Biochemist: A protein binding this site on geranylgeranylglyceryl phosphate synthase from Thermoplasma acidophilum has to suit aromatic and aliphatic side chains, charges of both signs and exposed loop backbone, all close together. How can a nanobody manage that?

The target is: MMTVLEDMLRKTRNGKVHMTLIDPGAKPPQECARIAEEAEMAGTDFIMVGGSTDIDSRAMDEAISAIKAKTDLKVIIFPGSSLMISPKADAIFFMSLLNSGSLEYVVGHQVKAAIPLSAMKIEKIPMAYLVFDPGMTVGRVGKAHLIPRDDEKTALSYALAAQYFGFRLVYFEAGSGSPYHVGENVVRRVKQELDIPVIVGGGIRTPEAAKALAQAGADMIVTGTIAERSVNVYEALHPIVESIKEVGISKIQ

The starting nanobody is: QVQLVESGGGLVQAGGSLRLSCAASGFDDGVWRMEWYRQAPGKEREGVAAIGRGGHGTRYADSVKGRFTISRDNAKNTVYLQMNSLKPEDTAVYYCNVIEGAAGWVEENYWGQGTQVTVSA

Modelled complex:
Amino acid sequence: MMTVLEDMLRKTRNGKVHMTLIDPGAKPPQECARIAEEAEMAGTDFIMVGGSTDIDSRAMDEAISAIKAKTDLKVIIFPGSSLMISPKADAIFFMSLLNSGSLEYVVGHQVKAAIPLSAMKIEKIPMAYLVFDPGMTVGRVGKAHLIPRDDEKTALSYALAAQYFGFRLVYFEAGSGSPYHVGENVVRRVKQELDIPVIVGGGIRTPEAAKALAQAGADMIVTGTIAERSVNVYEALHPIVESIKEVGISKIQ
Amino acid sequence: QVQLVESGGGLVQAGGSLRLSCAASGFDDGVWRMEWYRQAPGKEREGVAAIGRGGHGTRYADSVKGRFTISRDNAKNTVYLQMNSLKPEDTAVYYCNVIEGAAGWVEENYWGQGTQVTVSA
């Protein structure tokens, strides 16, 4: 049986991946399920659940159950401010905020989570999490040494270190609600040397921005705020998903 | 800088009502959860009520369900605890707690100084 990580790696070799982030703290379970269904219709490849500051394990279970009732897409926990995990998910991003000034966010919480997670059958996907300007809440609370938007050298140093440590993915984060996304030149520079996939999230609001990041070399694009704020999720997401998938199709031509 | 200012405590007769307030400043909007705890003399601190971002996810201790209501006013960045049908066993110091968090198990916990509630027989 193919793991979620194996499926991600396969999809990134064949094109670009889109993931929709759903915050179960912001929407009731039925709305989470509706968003997931519309995201699948729009061409989203994976559903991410989390990033919330205010849910418990029951709320996470309810949201994931509702989502799985409406879509066959794999559901990956994007862990939030508390140890919110659910055995109903397919996988969890076991992530480390590598550019934090606090060991608590680099490894501390991860150590506390390890034994509880070992008792669950959900897949644990090793992921490095790098926070760029402006960083928003995660930058401030996570005590991040923010990577400037155009600091190619610092970004490359962190990404290569993550690869050498054995992380399977690197996530470039501008911050939830960020007014702008991570710079294309940073993504391009990193992908020239990095072997593992790069995920980009935060501040991606237009098909043009998503396409530019995909063209620069981003393997996966994450959007959440657009789906959360939109009356018609399909109409909001479809142009974004289509634009990044076009980059993958151009490889064929 | 983070500040939590609690108010509304006092002395009240059994059966009466009080409204506690916690004004929060120095936080980013929409990324925090607010809770009320209480600690009676000789007892451990216990959770009383919680409310999440946007006013969702309310929870109550069994001992206060139906009597206490938590709410928040985002324009004033303030959380309230309406306490009705008060009993002497509700006597305690009540504390405001704010939790900020983000992806990656990033979290921070802030406590107020507490406000005394005394319920006389």
């Amino acid at each position: 049986m193919m793991t979620v990580l194996e499926d991600m790696l396969r999809k990134t070799r064949n094109g670009k991946v889109h993931m929709t982030l759903i915050d179960p703290g912001a929407k009731p379970p039925q709305e989470c399920a509706r968003i997931a269904e519309e995201a699948e219709m729009a061409g989203t490849d994976f559903i991410m659940v989390g990033g919330s500051t205010d849910i418990d394990s029951r709320a996470m279970d309810e949201a994931i159950s509702a989502i799985k009732a409406k879509t066959d897409l794999k559901v990956i926990i994007f862990p939030g401010s508390s140890l919110m995990i659910s055995p109903k998910a397919d996988a969890i991003f076991f992530m480390s905020l590598l550019n934090s000034g606090s060991l608590e966010y680099v490894v501390g919480h991860q150590v506390k989570a390890a034994i509880p997670l070992s008792a669950m059958k959900i897949e644990k996907i090793p992921m490095a999490y790098l926070v760029f300007d402006p960083g928003m809440t995660v930058g401030r609370v996570g005590k991040a040494h923010l990577i400037p938007r155009d600091d190619e050298k610092t970004a490359l140093s962190y990404a290569l270190a993550a690869q050498y440590f054995g992380f399977r993915l690197v996530y470039f984060e501008a911050g939830s609600g960020s007014p702008y996304h991570v710079g294309e030149n940073v993504v391009r520079r990193v992908k020239q040397e990095l072997d593992i996939p790069v995920i980009v999230g935060g501040g991606i609001r237009t098909p043009e921005a998503a396409k530019a990041l995909a063209q620069a070399g981003a393997d996966m694009i994450v959007t959440g705020t657009i789906a959360e704020r939109s009356v018609n999720v399909y109409e909001a997401l479809h142009p974004i998903v289509e634009s990044i998938k076009e980059v993958g199709i151009s490889k064929i031509q | 800088q983070v500040q939590l200012v609690e108010s509304g405590g006092g002395l009240v007769q059994a059966g009466g009502s009080l409204r506690l307030s916690c004004a929060a400043s120095g936080f980013d909007d929409g990324v925090w959860r607010m809770e009320w705890y209480r600690q009676a003399p000789g007892k451990e601190r216990e959770g009383v009520a919680a409310i999440g971002r946007g006013g969702h996810g309310t929870r109550y201790a069994d001992s206060v369900k139906g009597r206490f209501t938590i709410s928040r006013d985002n324009a004033k960045n303030t959380v309230y605890l309406q306490m009705n049908s008060l009993k002497p066993e509700d006597t305690a110091v009540y504390y405001c707690n704010v939790i900020e968090g983000a992806a990656g198990w990033v979290e921070e916990n802030y406590w107020g100084q507490g406000t005394q509630v005394t319920v006389s027989a």

Structural biologist: It reaches the site with all three CDR loops, numbered here sequentially along the chain. The structures and outcomes all come from computational prediction, so real binding may differ. Each mutant is compared with the template, the best design so far.

Biochemist: The binder's Glu107, in CDR3, makes a backbone hydrogen bond with target Tyr105. How does E107A fare against the starting design?

Structural biologist: It is predicted to fare better, and becomes the template. Alanine keeps that bond, so the carboxylate seems dispensable. Elsewhere, binder His56 gains hydrogen bonds to the backbone of target Gly25 and Lys27, while binder Trp105 loses one to target Gly80. The benefit may therefore be indirect.

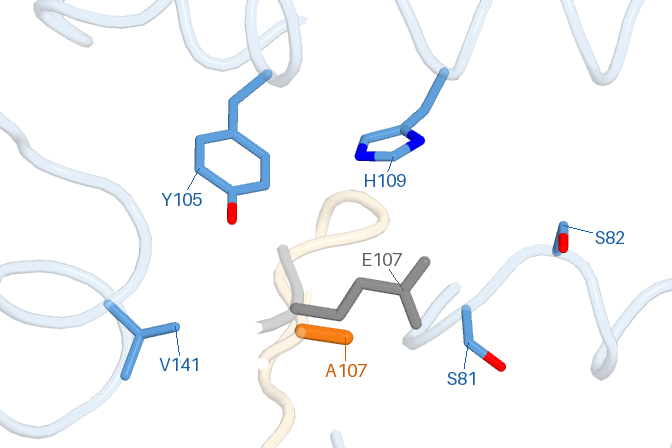
E107A near target Ser81, Tyr105 and Val141, with the old side chain gray, the new one orange and target residues blue. Only one of the repeated predictions is pictured each time, with dashes for its possible hydrogen bonds; the discussion ignores those that don't recur across predictions.

Biochemist: Ala107 now holds that bond to target Tyr105. Is A107V a stronger binder?

Structural biologist: No, it's predicted to be weaker. Valine rests against target Ser81 but loses the Tyr105 bond. Branching so close to the backbone may disturb a geometry that both glutamate and alanine allow.

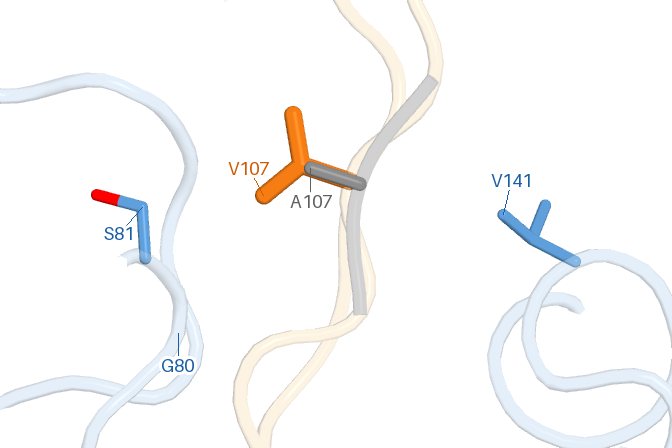
A107V beside target Gly80, Ser81 and Val141.

Biochemist: Ala103 in CDR3 lies against target Phe78 and Tyr129. Would you keep A103K or drop it?

Structural biologist: Drop it; predicted binding suffers. Lysine touches target Leu21 and Phe78 and forms a salt bridge with Glu173, but leaves Tyr129. That pairing probably doesn't repay the cost of stripping water from a charge in such nonpolar surroundings.

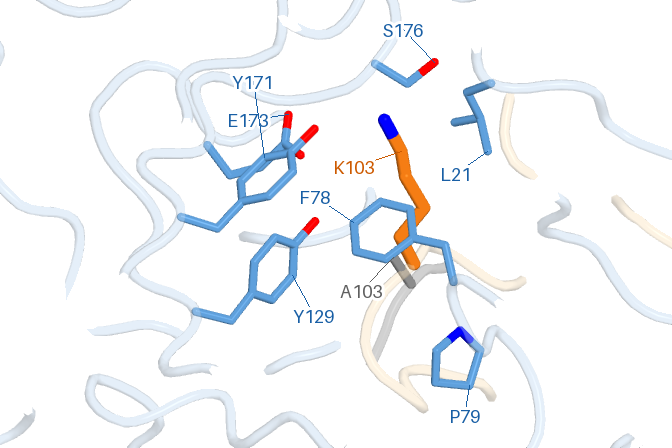
A103K among target Leu21, Phe78, Tyr129 and Glu173.

Biochemist: Next door, Gly104 shares a backbone hydrogen bond with target Pro79. If the template acquires G104F, which way would binding move?

Structural biologist: Sharply downward, by the prediction. The mutant has no reliable placement on the target, so I can't describe its contacts. The loop may need glycine's small size or its backbone freedom here.

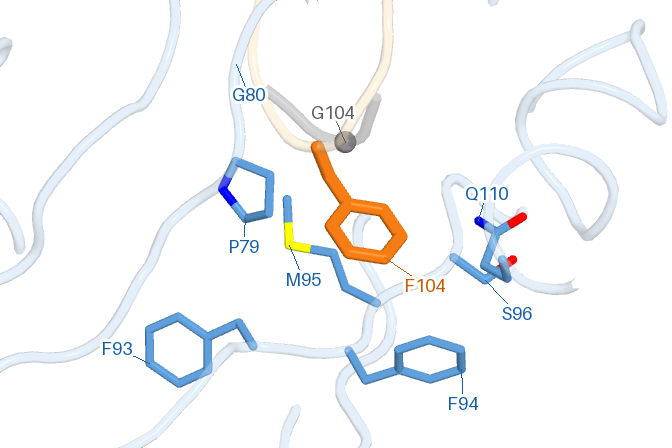
G104F with target Pro79, Phe94, Met95 and Gln110.

Biochemist: Gly101, also in CDR3, only grazes target Thr53 and Thr137. Weaker or stronger with G101R?

Structural biologist: Weaker, in the model. Arginine leans on target Ser52 but finds no salt bridge. A sparsely contacted glycine may still matter for the shape of its loop.

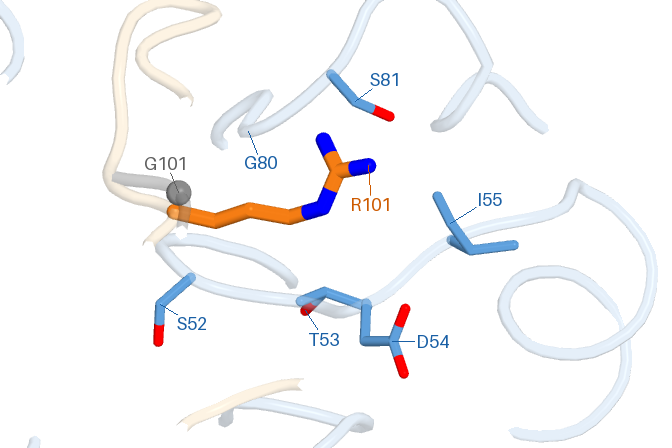
G101R near target Ser52, Thr53 and Asp54.

Biochemist: In CDR2, Gly54 bonds backbone to backbone with target Gly25. How does G54L compare with the template?

Structural biologist: It is expected to fare worse. Leucine covers target Gly25, Ala26 and Lys27, but the backbone bond goes, as do both bonds from binder His56 to that loop. The added bulk apparently prevents the close approach those hydrogen bonds need.

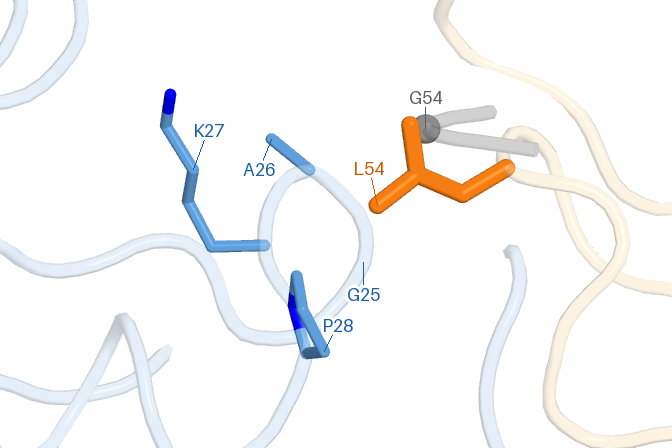
G54L against target Gly25, Ala26, Lys27 and Pro28.

Biochemist: Its neighbor Arg53 forms salt bridges with target Asp23 and Glu228 and touches Ala26. Does R53E bind more strongly?

Structural biologist: No, the prediction is weaker binding. Glutamate picks up a hydrogen bond to target Thr53, but forfeits both bridges and puts negative charge near Asp23. Binder Gly54 also loses its bond to Gly25. This acidic patch seems to want a cation.

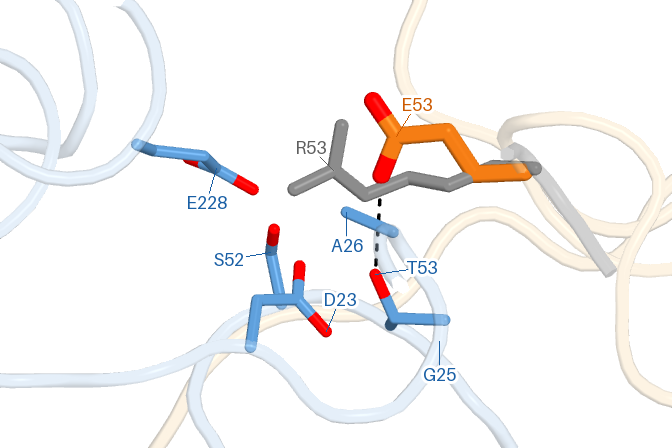
R53E near target Asp23, Thr53 and Glu228.

Biochemist: Ile99 in CDR3 just brushes target Thr53. Keep I99Y or drop it?

Structural biologist: Drop it, since computed binding declines. Tyrosine reaches target Asp54 and hydrogen-bonds to Ser81, but binder Arg33, Gly54 and His56 each lose a hydrogen bond to target backbone. Fitting the ring in may shift the nanobody, at a cost that gains elsewhere don't cover.

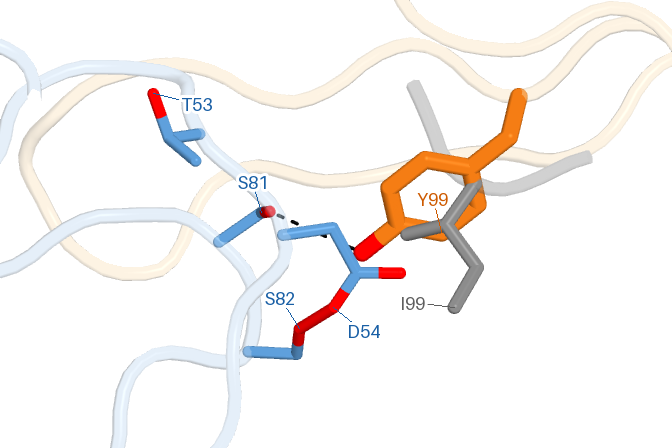
I99Y beside target Thr53, Asp54 and Ser81.

Biochemist: Ala102 in CDR3 sits against target Val138. Suppose the template takes on A102V: where does binding go?

Structural biologist: Most likely downward, according to the model. Valine keeps Val138 and adds target Thr137, and new hydrogen bonds appear elsewhere, so the contacts don't explain the decline.

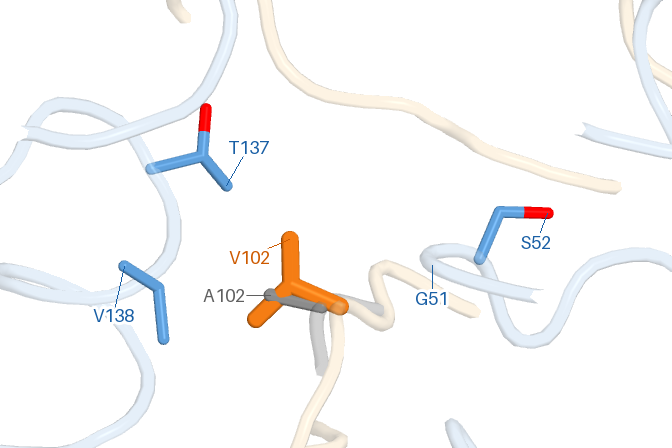
A102V next to target Thr137 and Val138.

Biochemist: Val106 in CDR3 nestles among target Tyr105, Val141 and Gly142. Is V106L weaker or stronger?

Structural biologist: Much weaker, as predicted, with no trustworthy bound arrangement emerging. Leucine is just as nonpolar but longer and differently branched, so I suspect this niche selects for shape.

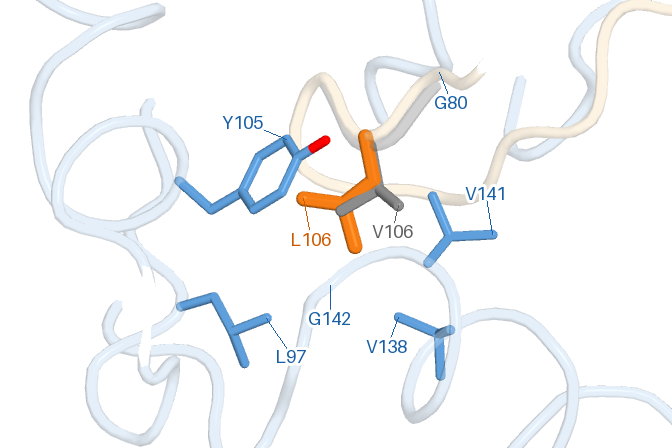
V106L with target Tyr105, Val138, Val141 and Gly142.

Biochemist: Back in CDR2, Gly52 makes only glancing contact with target Gly25 and Ile55. How does G52N fare?

Structural biologist: Better in the prediction, so it joins E107A in the template. Asparagine settles against target Ile55. Binder His56 switches a hydrogen bond from the backbone of target Gly25 to that of Pro24, and binder Asp28 gains one to the Thr137 backbone. Filling a small gap may seat the loops better.

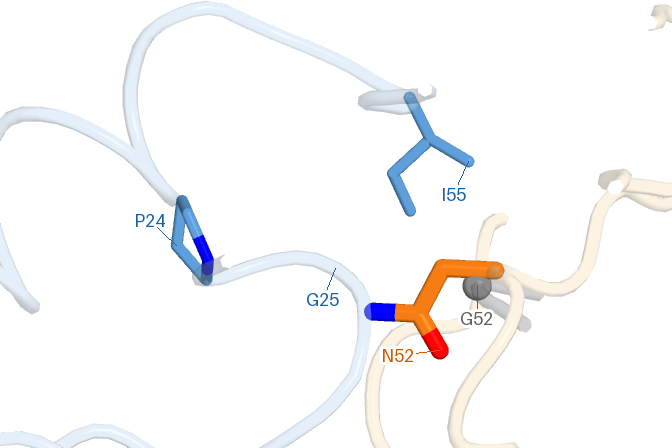
G52N near target Pro24, Gly25 and Ile55.

Biochemist: In this template, Gly101 lightly touches target Ser52, Thr53, Ser81 and Thr137. Is G101P a stronger binder?

Structural biologist: No, it's modelled as far weaker. Proline presses against Thr53 and Ser81, and binder Asp28 loses its bond to Thr137. Since arginine also hurt, CDR3 probably needs glycine's flexibility here, which proline's ring restricts most severely.

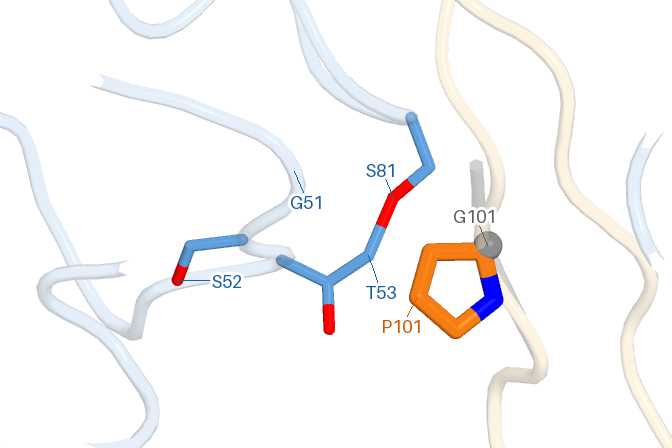
G101P among target Gly51, Ser52, Thr53 and Ser81.

Biochemist: Gly104 still has its backbone bond to target Pro79. Would you keep G104W?

Structural biologist: I'd drop it; predicted binding falls steeply. Tryptophan retains that bond, contacts target Pro79, Phe94, Met95 and Gln110, and hydrogen-bonds to the Met95 backbone. But binder Trp105 loses its contact with target Leu83 and its bond to Ser82. As with phenylalanine, a large ring here may distort the loop.

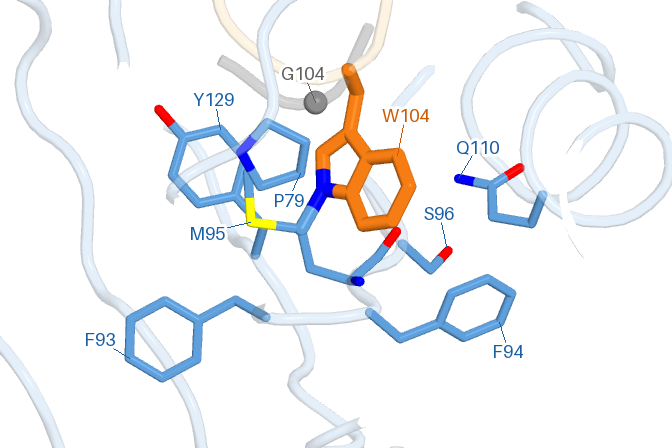
G104W with target Pro79, Phe94, Met95 and Gln110.

Biochemist: Ile99 remains in slight contact with target Thr53. Which direction would I99V move binding?

Structural biologist: Probably nowhere; the prediction stays about flat, and the template is unchanged. Valine has no lasting contact with the target. The position seems to contribute little directly, tolerating a smaller side chain though not tyrosine's bulk.

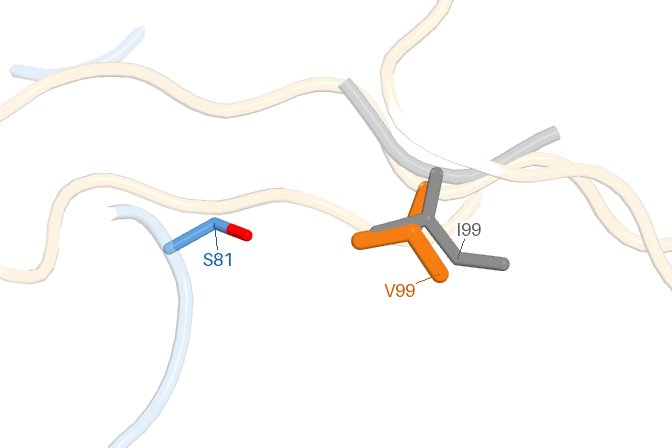
I99V near target Ser81.

Biochemist: Which design comes out best overall?

Structural biologist: The G52N/E107A mutant. It is predicted to be far better than the start, though its modelled interface is only moderately certain.

Its sequence is: QVQLVESGGGLVQAGGSLRLSCAASGFDDGVWRMEWYRQAPGKEREGVAAINRGGHGTRYADSVKGRFTISRDNAKNTVYLQMNSLKPEDTAVYYCNVIEGAAGWVAENYWGQGTQVTVSA

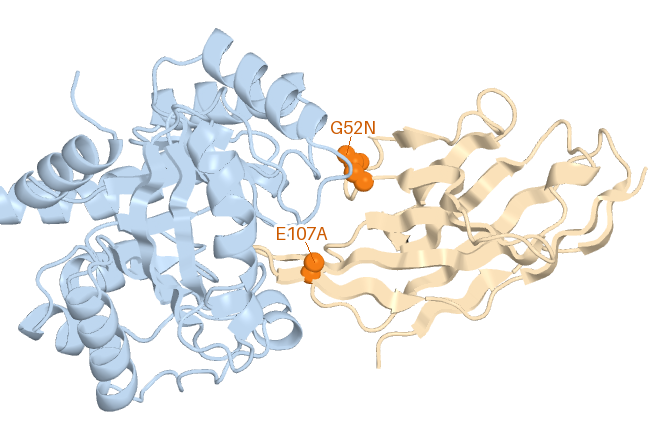
The whole final complex, with the target pale blue, the binder pale orange and the side chains changed by G52N/E107A as orange spheres.

Biochemist: So what does this target want from a binder?

Structural biologist: The predictions favor a compact CDR3 around one large aromatic residue. Binder Trp105 contacts target Pro79, Leu83, Phe94 and His109, although it was never varied. Around it they prefer glycine at 101 and 104, alanine at 102, 103 and 107, and valine at 106, with backbone bonds to target Gly51, Pro79, Gly80 and Tyr105.

In CDR2, they favor asparagine at 52 against target Ile55, a positive side chain at 53 for Asp23 and Glu228, and glycine at 54, which seems to let it and His56 bond to the backbone of the target's Pro24 to Lys27 loop. Binder Asp28 and Glu100 pair with target Arg140, and binder Arg33 holds target Asp54, but those positions are also untested.

The things to avoid, on these predictions, are an acid at 53, lysine at 103, proline or arginine at 101, and extra bulk at 54, 99, 102, 104, 106 or in place of Ala107. Larger side chains often add contacts here and still lower predicted binding, so preserving loop shape and backbone pairing appears to matter more.